Target: human ribosome maturation protein SBDS

Target sequence: SIFTPTNQIRLTNVAVVRMKRAGKRFEIACYKNKVVGWRSGVEKDLDEVLQTHSVFVNVSKGQVAKKEDLISAFGTDDQTEICKQILTKGEVQVSDKERHTQLEQMFRDIATIVADKCVNPETKRPYTVILIERAMKDIHYSVKTNKSTKQQALEVIKQLKEKMKIERAHMRLRFILPVNEGKKLKEKLKPLIKVIESEDYGQQLEIVCLIDPGCFREIDELIKKETKGKGSLEVLNLKDVEEGDEKFE

Starting binder sequence: DDLVMTPEGAYRYYMIRYTNTMGRIMGTRREIRAGPTRGNRRELRKLMRHMRKIMRDMMSFMRQVAEQLAQ

In silico complex, binder last:
Amino acid sequence: SIFTPTNQIRLTNVAVVRMKRAGKRFEIACYKNKVVGWRSGVEKDLDEVLQTHSVFVNVSKGQVAKKEDLISAFGTDDQTEICKQILTKGEVQVSDKERHTQLEQMFRDIATIVADKCVNPETKRPYTVILIERAMKDIHYSVKTNKSTKQQALEVIKQLKEKMKIERAHMRLRFILPVNEGKKLKEKLKPLIKVIESEDYGQQLEIVCLIDPGCFREIDELIKKETKGKGSLEVLNLKDVEEGDEKFE
Amino acid sequence: DDLVMTPEGAYRYYMIRYTNTMGRIMGTRREIRAGPTRGNRRELRKLMRHMRKIMRDMMSFMRQVAEQLAQ
Repeated sequence: SIFTPTNQIRLTNVAVVRMKRAGKRFEIACYKNKVVGWRSGVEKDLDEVLQTHSVFVNVSKGQVAKKEDLISAFGTDDQTEICKQILTKGEVQVSDKERHTQLEQMFRDIATIVADKCVNPETKRPYTVILIERAMKDIHYSVKTNKSTKQQALEVIKQLKEKMKIERAHMRLRFILPVNEGKKLKEKLKPLIKVIESEDYGQQLEIVCLIDPGCFREIDELIKKETKGKGSLEVLNLKDVEEGDEKFE
Repeated sequence: DDLVMTPEGAYRYYMIRYTNTMGRIMGTRREIRAGPTRGNRRELRKLMRHMRKIMRDMMSFMRQVAEQLAQ
């Protein structure tokens, strides 16, 4: 496999269990998949669960807890007994790297949803995901792992309205397409269209429809490519999103 | 999930595991010298198994350090 220097060491088969007590954090290091067995009573040998009978402040840095902090928080400096308490009631941790990667992906997913659903009401054009991400960073939005990205996108929209020209809306478009090419093109456009409001098959194919703003660029590019520039697209207006649609069904 | 550590953190972590287990091994050997039992002999065998596991894990750590230095 390809080696990339990261100044990081990866330990397999280590699970960290954390407990906060007396305002301080305490951690222990366990073998993976052994905490469940201990808590269920299947595994009774502590040495098969704990990698060491030491209480840490931070396992990943190898920092052991101070004796006075153990006595203050647990009433004893018997590290084996404290390990048992943390093992029984503590919270099993995911890795910091996995958590960081997860938060980054959620942040981008939230930005993508916002860009997909929102327009600038003055220009009647969508925002790029990159612009939304920058706006989210400017307001210091903090991603929550316990809330869906759709719920958080609604929170972001509400906060961004206070700082910039942004609204949740559908775009109403009119297409004027050459008849020769229009029927095939309509079938390609259908997956990108939310609702077709009218069709008129005259000397040219005229379609009026509603779209999510995130589809605008793809639709524009598709019409230009497939009609060799002969088709046209016009933004008629914006349609406000109904209260029920705020939940992203 | 792999635990991600600095080389310094990993070194401290393994030294803690090694030192604690070695201390228990030495203590158990002292008990056996004073009076061997099935219990304390069983304990020693378990601790020696854990020490071999610690040594194996340390070799894996050292391998990672070597791979990072080799670019």

All structures were computed models of the target–binder complex, and all binding outcomes were predicted from them rather than measured.

## Mutant 1

We assessed p.Leu3Trp with p.Glu67Trp; the binder was predicted to perform like the parent sequence, here the starting design. In the binder's strand, Trp3 kept the backbone hydrogen bond to target Leu11 and the contacts with Val14 and Val16. It also reached target Gln93, Val94 and Ser95 and hydrogen-bonded to Ser60. Position 67, in the binder's second helix, made no lasting contact as either residue. The wider footprint brought no evident benefit, and neither mutation was retained.

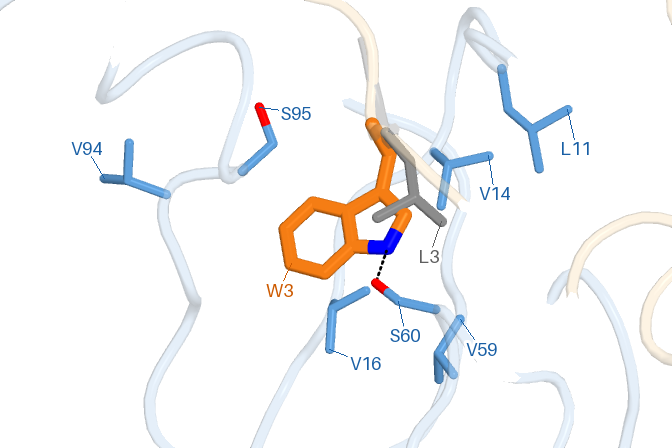
The site of p.Leu3Trp, with the old side chain in gray, the new one in orange and target residues, including Leu11, Val14, Val16 and Ser60, in blue. Here and below, any dashes link polar atoms that lie close in one sampled model; the text follows the consensus of the predictions, so the two can differ.

## Mutant 2

For p.Ile16Val with p.Asn20Tyr, the finding was that predicted binding improved slightly. Both positions lay in the binder's first helix. Val16 rested against target Phe56 and Val64, as isoleucine had. Asn20 had hydrogen-bonded to target Thr52 and Ser54, whereas Tyr20 lay against Thr52 and His53 and hydrogen-bonded to the latter. An aromatic ring may have covered this loop better, although its effect was not isolated. Both mutations entered the parent sequence.

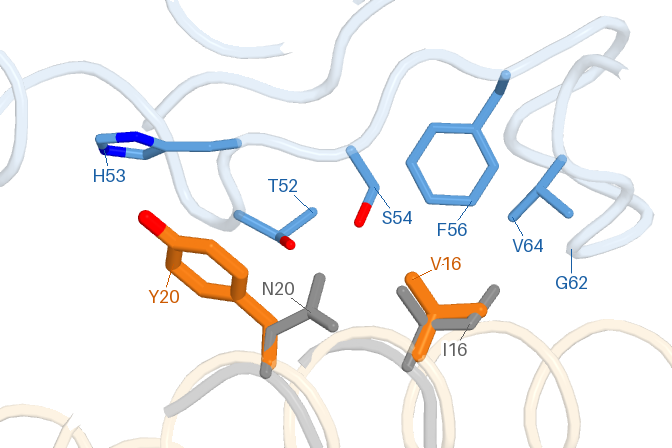
The sites of p.Ile16Val and p.Asn20Tyr, with target Thr52, His53, Ser54, Phe56 and Val64.

## Mutant 3

Introducing p.Asp2Tyr and p.Arg24Ser left a weaker predicted binder. In the binder's N-terminal loop, Tyr2 kept aspartate's contact with target Arg10 and added Thr12. In the first helix, Arg24 had formed a salt bridge with target Asp47, but the short, neutral serine found no stable partner. Loss of that charge pair was a plausible cause, though other contacts also lapsed, including the backbone hydrogen bond from binder Asp1 to target Lys32. The pair was discarded.

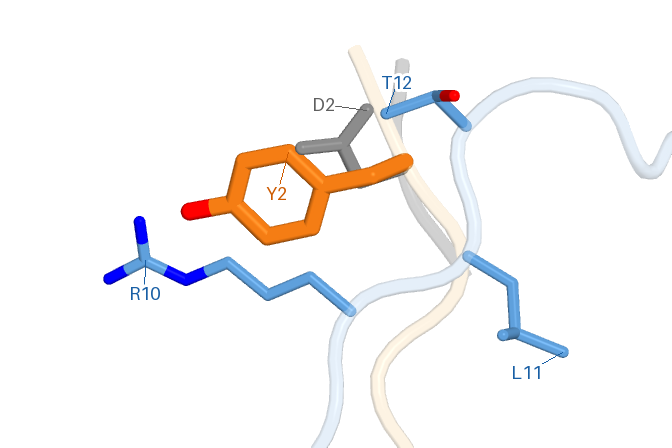
The site of p.Asp2Tyr, with target Arg10, Leu11 and Thr12.

## Mutant 4

When p.Tyr20Ser and p.Gln64Tyr were assessed, the modeled binder roughly matched the parent sequence. Ser20 replaced the ring's contacts with target Thr52 and His53 with a hydrogen bond to Thr52. In the second helix, Tyr64 stayed against target Ile9 but lacked glutamine's bond to the Arg10 backbone. New contacts elsewhere, including binder Thr6 with target Phe3, may have offset these losses. The parent sequence was kept.

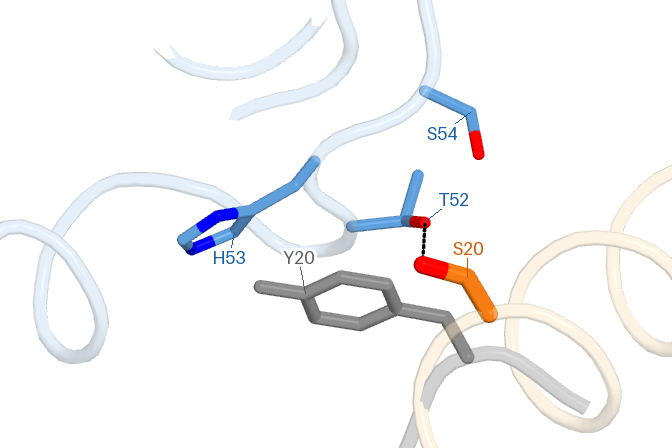
The site of p.Tyr20Ser, with target Thr52, His53 and Ser54.

## Mutant 5

The result for p.Arg24Tyr with p.His50Tyr was that predicted binding deteriorated sharply. Tyr24 lost the salt bridge to target Asp47 and engaged nothing consistently. In the second helix, His50 had hydrogen-bonded to target Tyr31, Glu48 and the Asp47 backbone; Tyr50 bonded instead to the backbone of Leu50, Gln51 and Thr52. The salt bridge between binder Arg49 and target Glu48 also disappeared.

Both mutants lacking Arg24 thus fared worse, suggesting that this acidic patch favored a positive partner there. The bulkier residue at position 50 may have added to the cost. Neither mutation was kept.

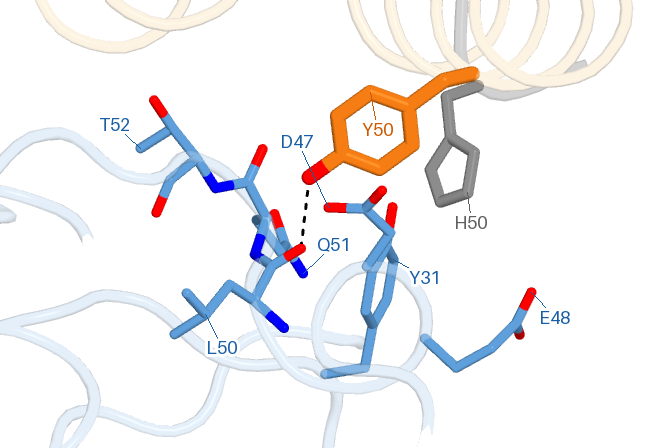
The site of p.His50Tyr, with target Tyr31, Asp47, Glu48, Leu50, Gln51 and Thr52.

## Mutant 6

Together, p.Asp2Ala and p.Thr6Ser gave a binder predicted to be about as good as the parent sequence. Both were loop positions. Ala2 still met target Arg10 and also touched Thr12, while Ser6, like threonine, only grazed target Asn7 and Ile9. The negative charge at binder position 2 therefore appeared dispensable. The mutations were not carried forward.

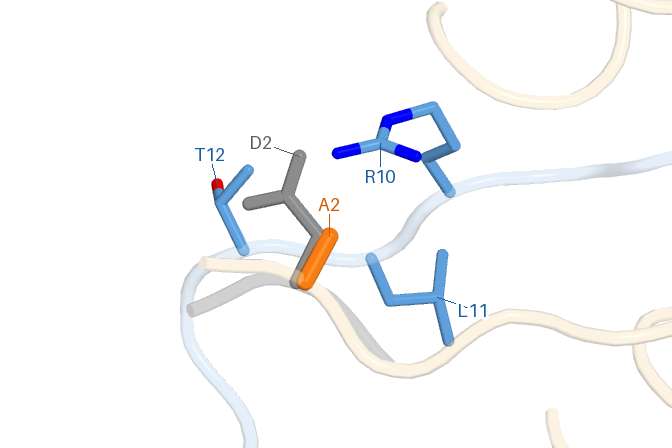
The site of p.Asp2Ala, with target Arg10, Leu11 and Thr12.

## Mutant 7

We evaluated p.His50Asn with p.Gln68Ser; computed binding resembled that of the parent sequence. Asn50 gave up histidine's hydrogen bonds to target Tyr31, Asp47 and Glu48. Near the end of the second helix, Ser68 lost glutamine's bonds to the backbone of target Thr6 and Gln8 and merely brushed the target's N-terminal segment. These polar contacts seemed to contribute little, perhaps because water could satisfy the same groups. The parent sequence was unchanged.

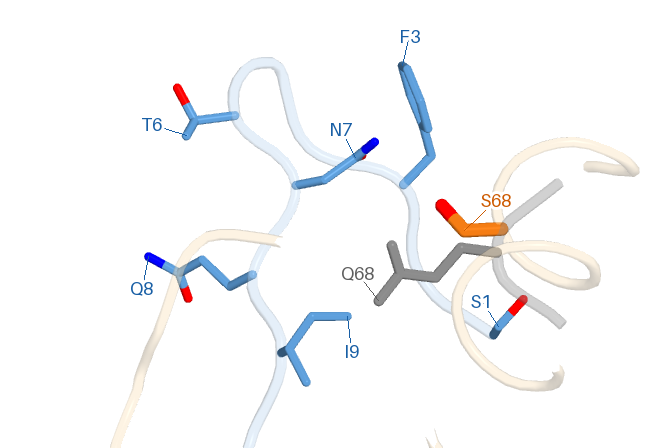
The site of p.Gln68Ser, with target Ser1, Phe3, Thr6, Asn7 and Gln8.

## Mutant 8

For p.Val16Ile with p.Gly39Glu, predicted binding held steady. Restored Ile16 contacted target Phe56 and Val64 just as valine had, and position 39 of the second helix had no persistent partner before or after. Either branched hydrophobic residue apparently suited position 16, which pointed tentatively to Tyr20 as the source of the small gain in mutant 2. Neither mutation was adopted.

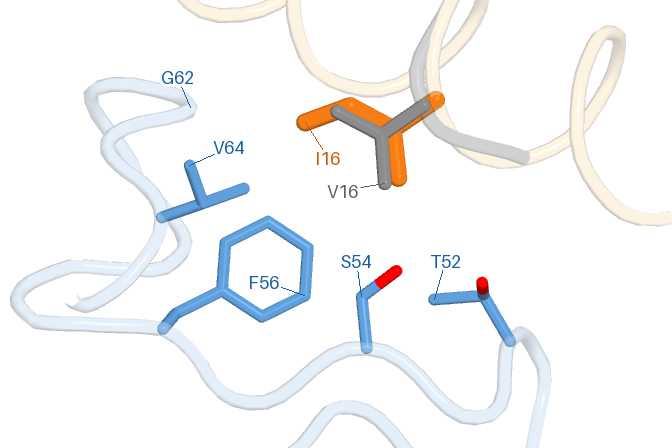
The site of p.Val16Ile, with target Phe56, Gly62 and Val64.

## Mutant 9

Combining p.Lys53Arg and p.Gln68Ile produced a stronger predicted binder. In the second helix, Lys53 had scarcely reached target Tyr31, whereas Arg53 lay against it and formed a hydrogen bond, roles well suited to a flat guanidinium group. Ile68 exchanged glutamine's hydrogen bonds to the target backbone for side-chain packing against target Asn7. Either change could have supplied the gain, and both joined the parent sequence.

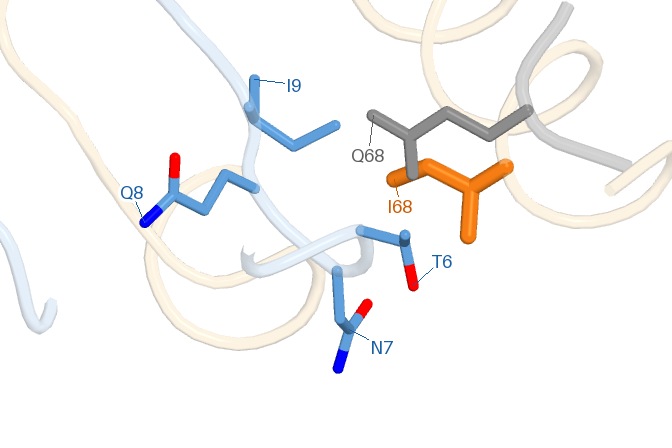
The site of p.Gln68Ile, with target Thr6, Asn7, Gln8 and Ile9.

## Mutant 10

On assessment of p.Asp1Leu with p.Lys46Asn, the binder was expected to perform much like the parent sequence. Leu1 removed a negative charge near target Glu98, kept the backbone hydrogen bond to Lys32, added one to Glu98 and touched Ser95. In the second helix, Asn46 lost lysine's salt bridges to target Asp45 and Asp47. Meanwhile, binder Asp2 gained bridges to target Arg10 and Lys32, so gains and losses may have canceled. The pair was not retained.

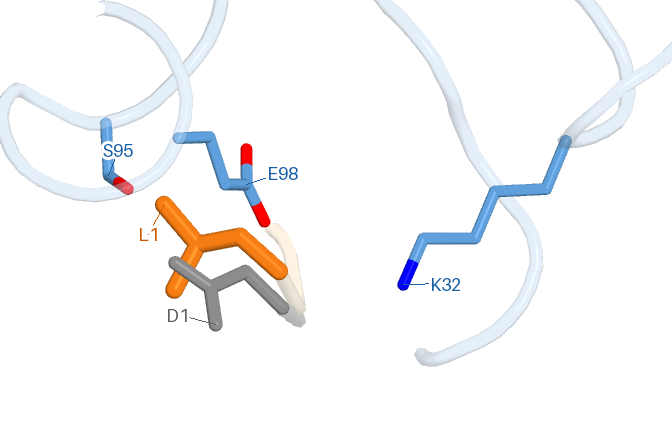
The site of p.Asp1Leu, with target Lys32, Ser95 and Glu98.

## Mutant 11

The outcome for p.Gly9Thr with p.Arg17His was a large decline in predicted binding. In the first helix, Gly9 had only skimmed target Ser60, Lys61 and Gly62, whereas Thr9 placed a side chain against Lys61. His17 preserved arginine's hydrogen bond to target Gln51 and its contacts with Gln51 and Thr52.

These local contacts did not explain the decline. Crowding at position 9 or loss of arginine's charge and reach were possible causes, and binder Asp1 also lost its bond to target Lys32. Both mutations were dropped.

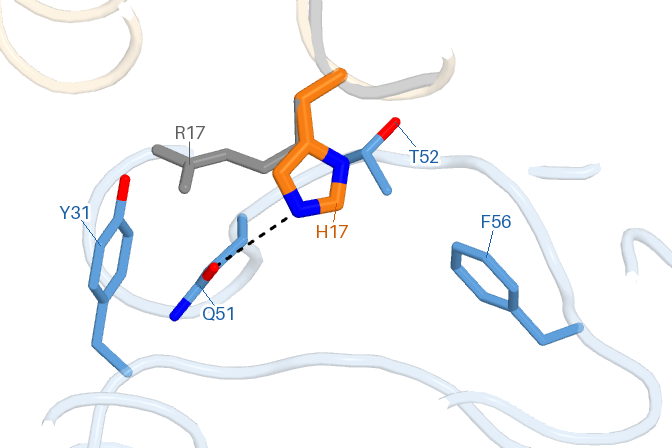
The site of p.Arg17His, with target Tyr31, Gln51, Thr52 and Phe56.

## Mutant 12

The mutations p.Asp1His and p.Arg17Tyr left the binder weaker in the predictions. His1 kept the backbone bond to target Lys32 and replaced the like-charge approach to Glu98 with hydrogen bonding, a seemingly favorable exchange. Tyr17 still touched target Gln51 but hydrogen-bonded to Tyr31 instead and lost contact with Thr52. Nearby, binder Tyr13 disengaged from target Leu11. Taken with mutant 11, this implicated Arg17, although it was not changed alone in either. The parent sequence stood.

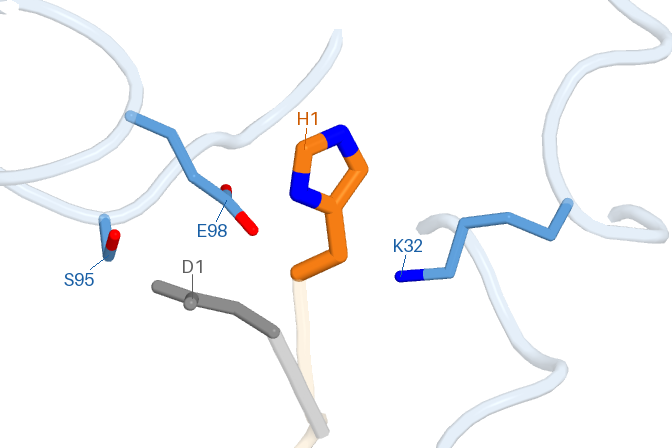
The site of p.Asp1His, with target Lys32, Ser95 and Glu98.

## Mutant 13

We assessed p.Val16Ile with p.Tyr20Asn; the binder was predicted to underperform the parent sequence slightly. Ile16 again met target Phe56 and Val64, but Asn20 made only glancing contact with the loop where tyrosine had engaged target Thr52 and His53. This reversal mirrored mutant 2 and suggested a modest advantage of tyrosine over asparagine, though serine had been tolerated in mutant 4. Val16 and Tyr20 were kept.

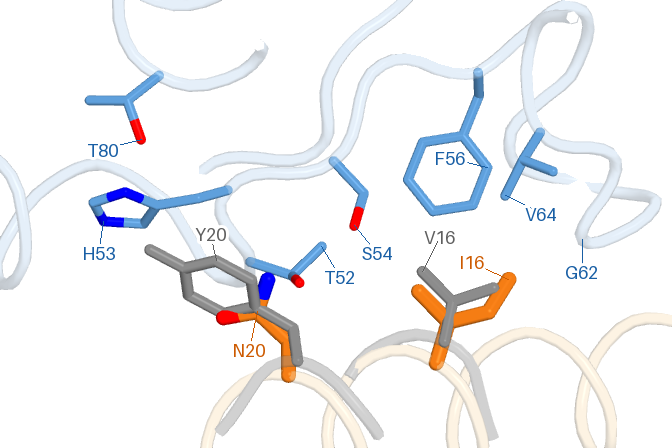
The sites of p.Val16Ile and p.Tyr20Asn, with target Thr52, His53, Ser54, Phe56 and Val64.

## Mutant 14

For p.Tyr14Leu with p.His50Ile, predicted binding improved. In the first helix, Leu14 contacted target Leu11, as tyrosine had. Ile50 stayed against target Asp47 without histidine's hydrogen bond to Glu48, and binder Tyr13 and Arg49 lost polar contacts with target Gln51 and Glu48, respectively. No new contact accounted for the gain. The aliphatic side chains may have fitted better or cost less to bury than polar ones. Both mutations were retained.

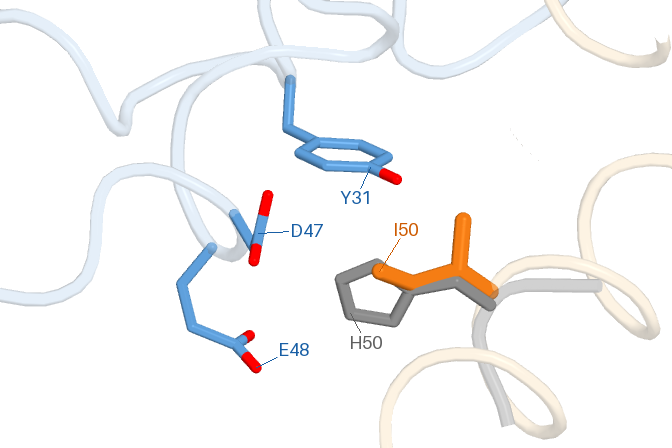
The site of p.His50Ile, with target Tyr31, Asp47 and Glu48.

## Final design and target preferences

Mutant 14 ranked highest, with predicted binding far better than that of the starting design. It carried p.Tyr14Leu, p.Ile16Val, p.Asn20Tyr, p.His50Ile, p.Lys53Arg and p.Gln68Ile.

Final binder sequence: DDLVMTPEGAYRYLMVRYTYTMGRIMGTRREIRAGPTRGNRRELRKLMRIMRRIMRDMMSFMRQVAEILAQ

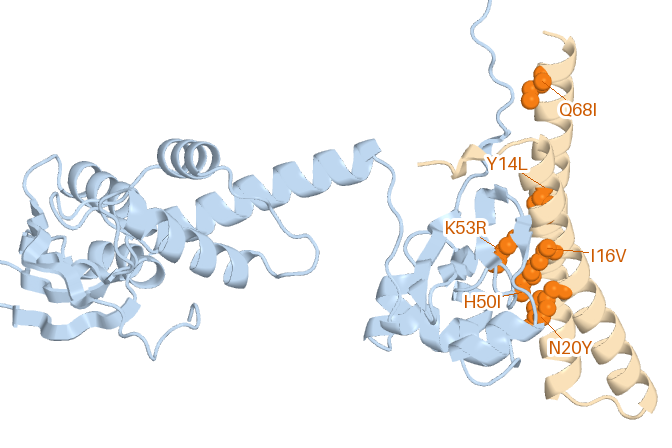
The whole final complex, with the target in pale blue, the binder in pale orange and side chains that differ from the start as orange spheres.

In the final model, binder Leu3 and Met5 paired through their backbones with target Leu11 and Ile9. Binder Pro7, Ala10 and Phe61 gathered around target Ile9, while binder Tyr13 lay against target Leu11, Ala29, Phe56 and Val59. Of these binder positions, only position 3 was varied, so support for the others was structural alone.

Around this core, the predictions favored aliphatic side chains at binder positions 14, 16, 50 and 68 and, mildly, tyrosine at 20. They also favored arginine at 17 beside target Gln51, at 24 opposite target Asp47, and at 53 against target Tyr31 and Glu48. They argued against replacing binder Arg17 or Arg24, and for caution in enlarging Gly9 or placing tyrosine at 50. Because the mutations came in pairs, each of these preferences remained an inference. Extra contacts alone were a poor guide to predicted binding.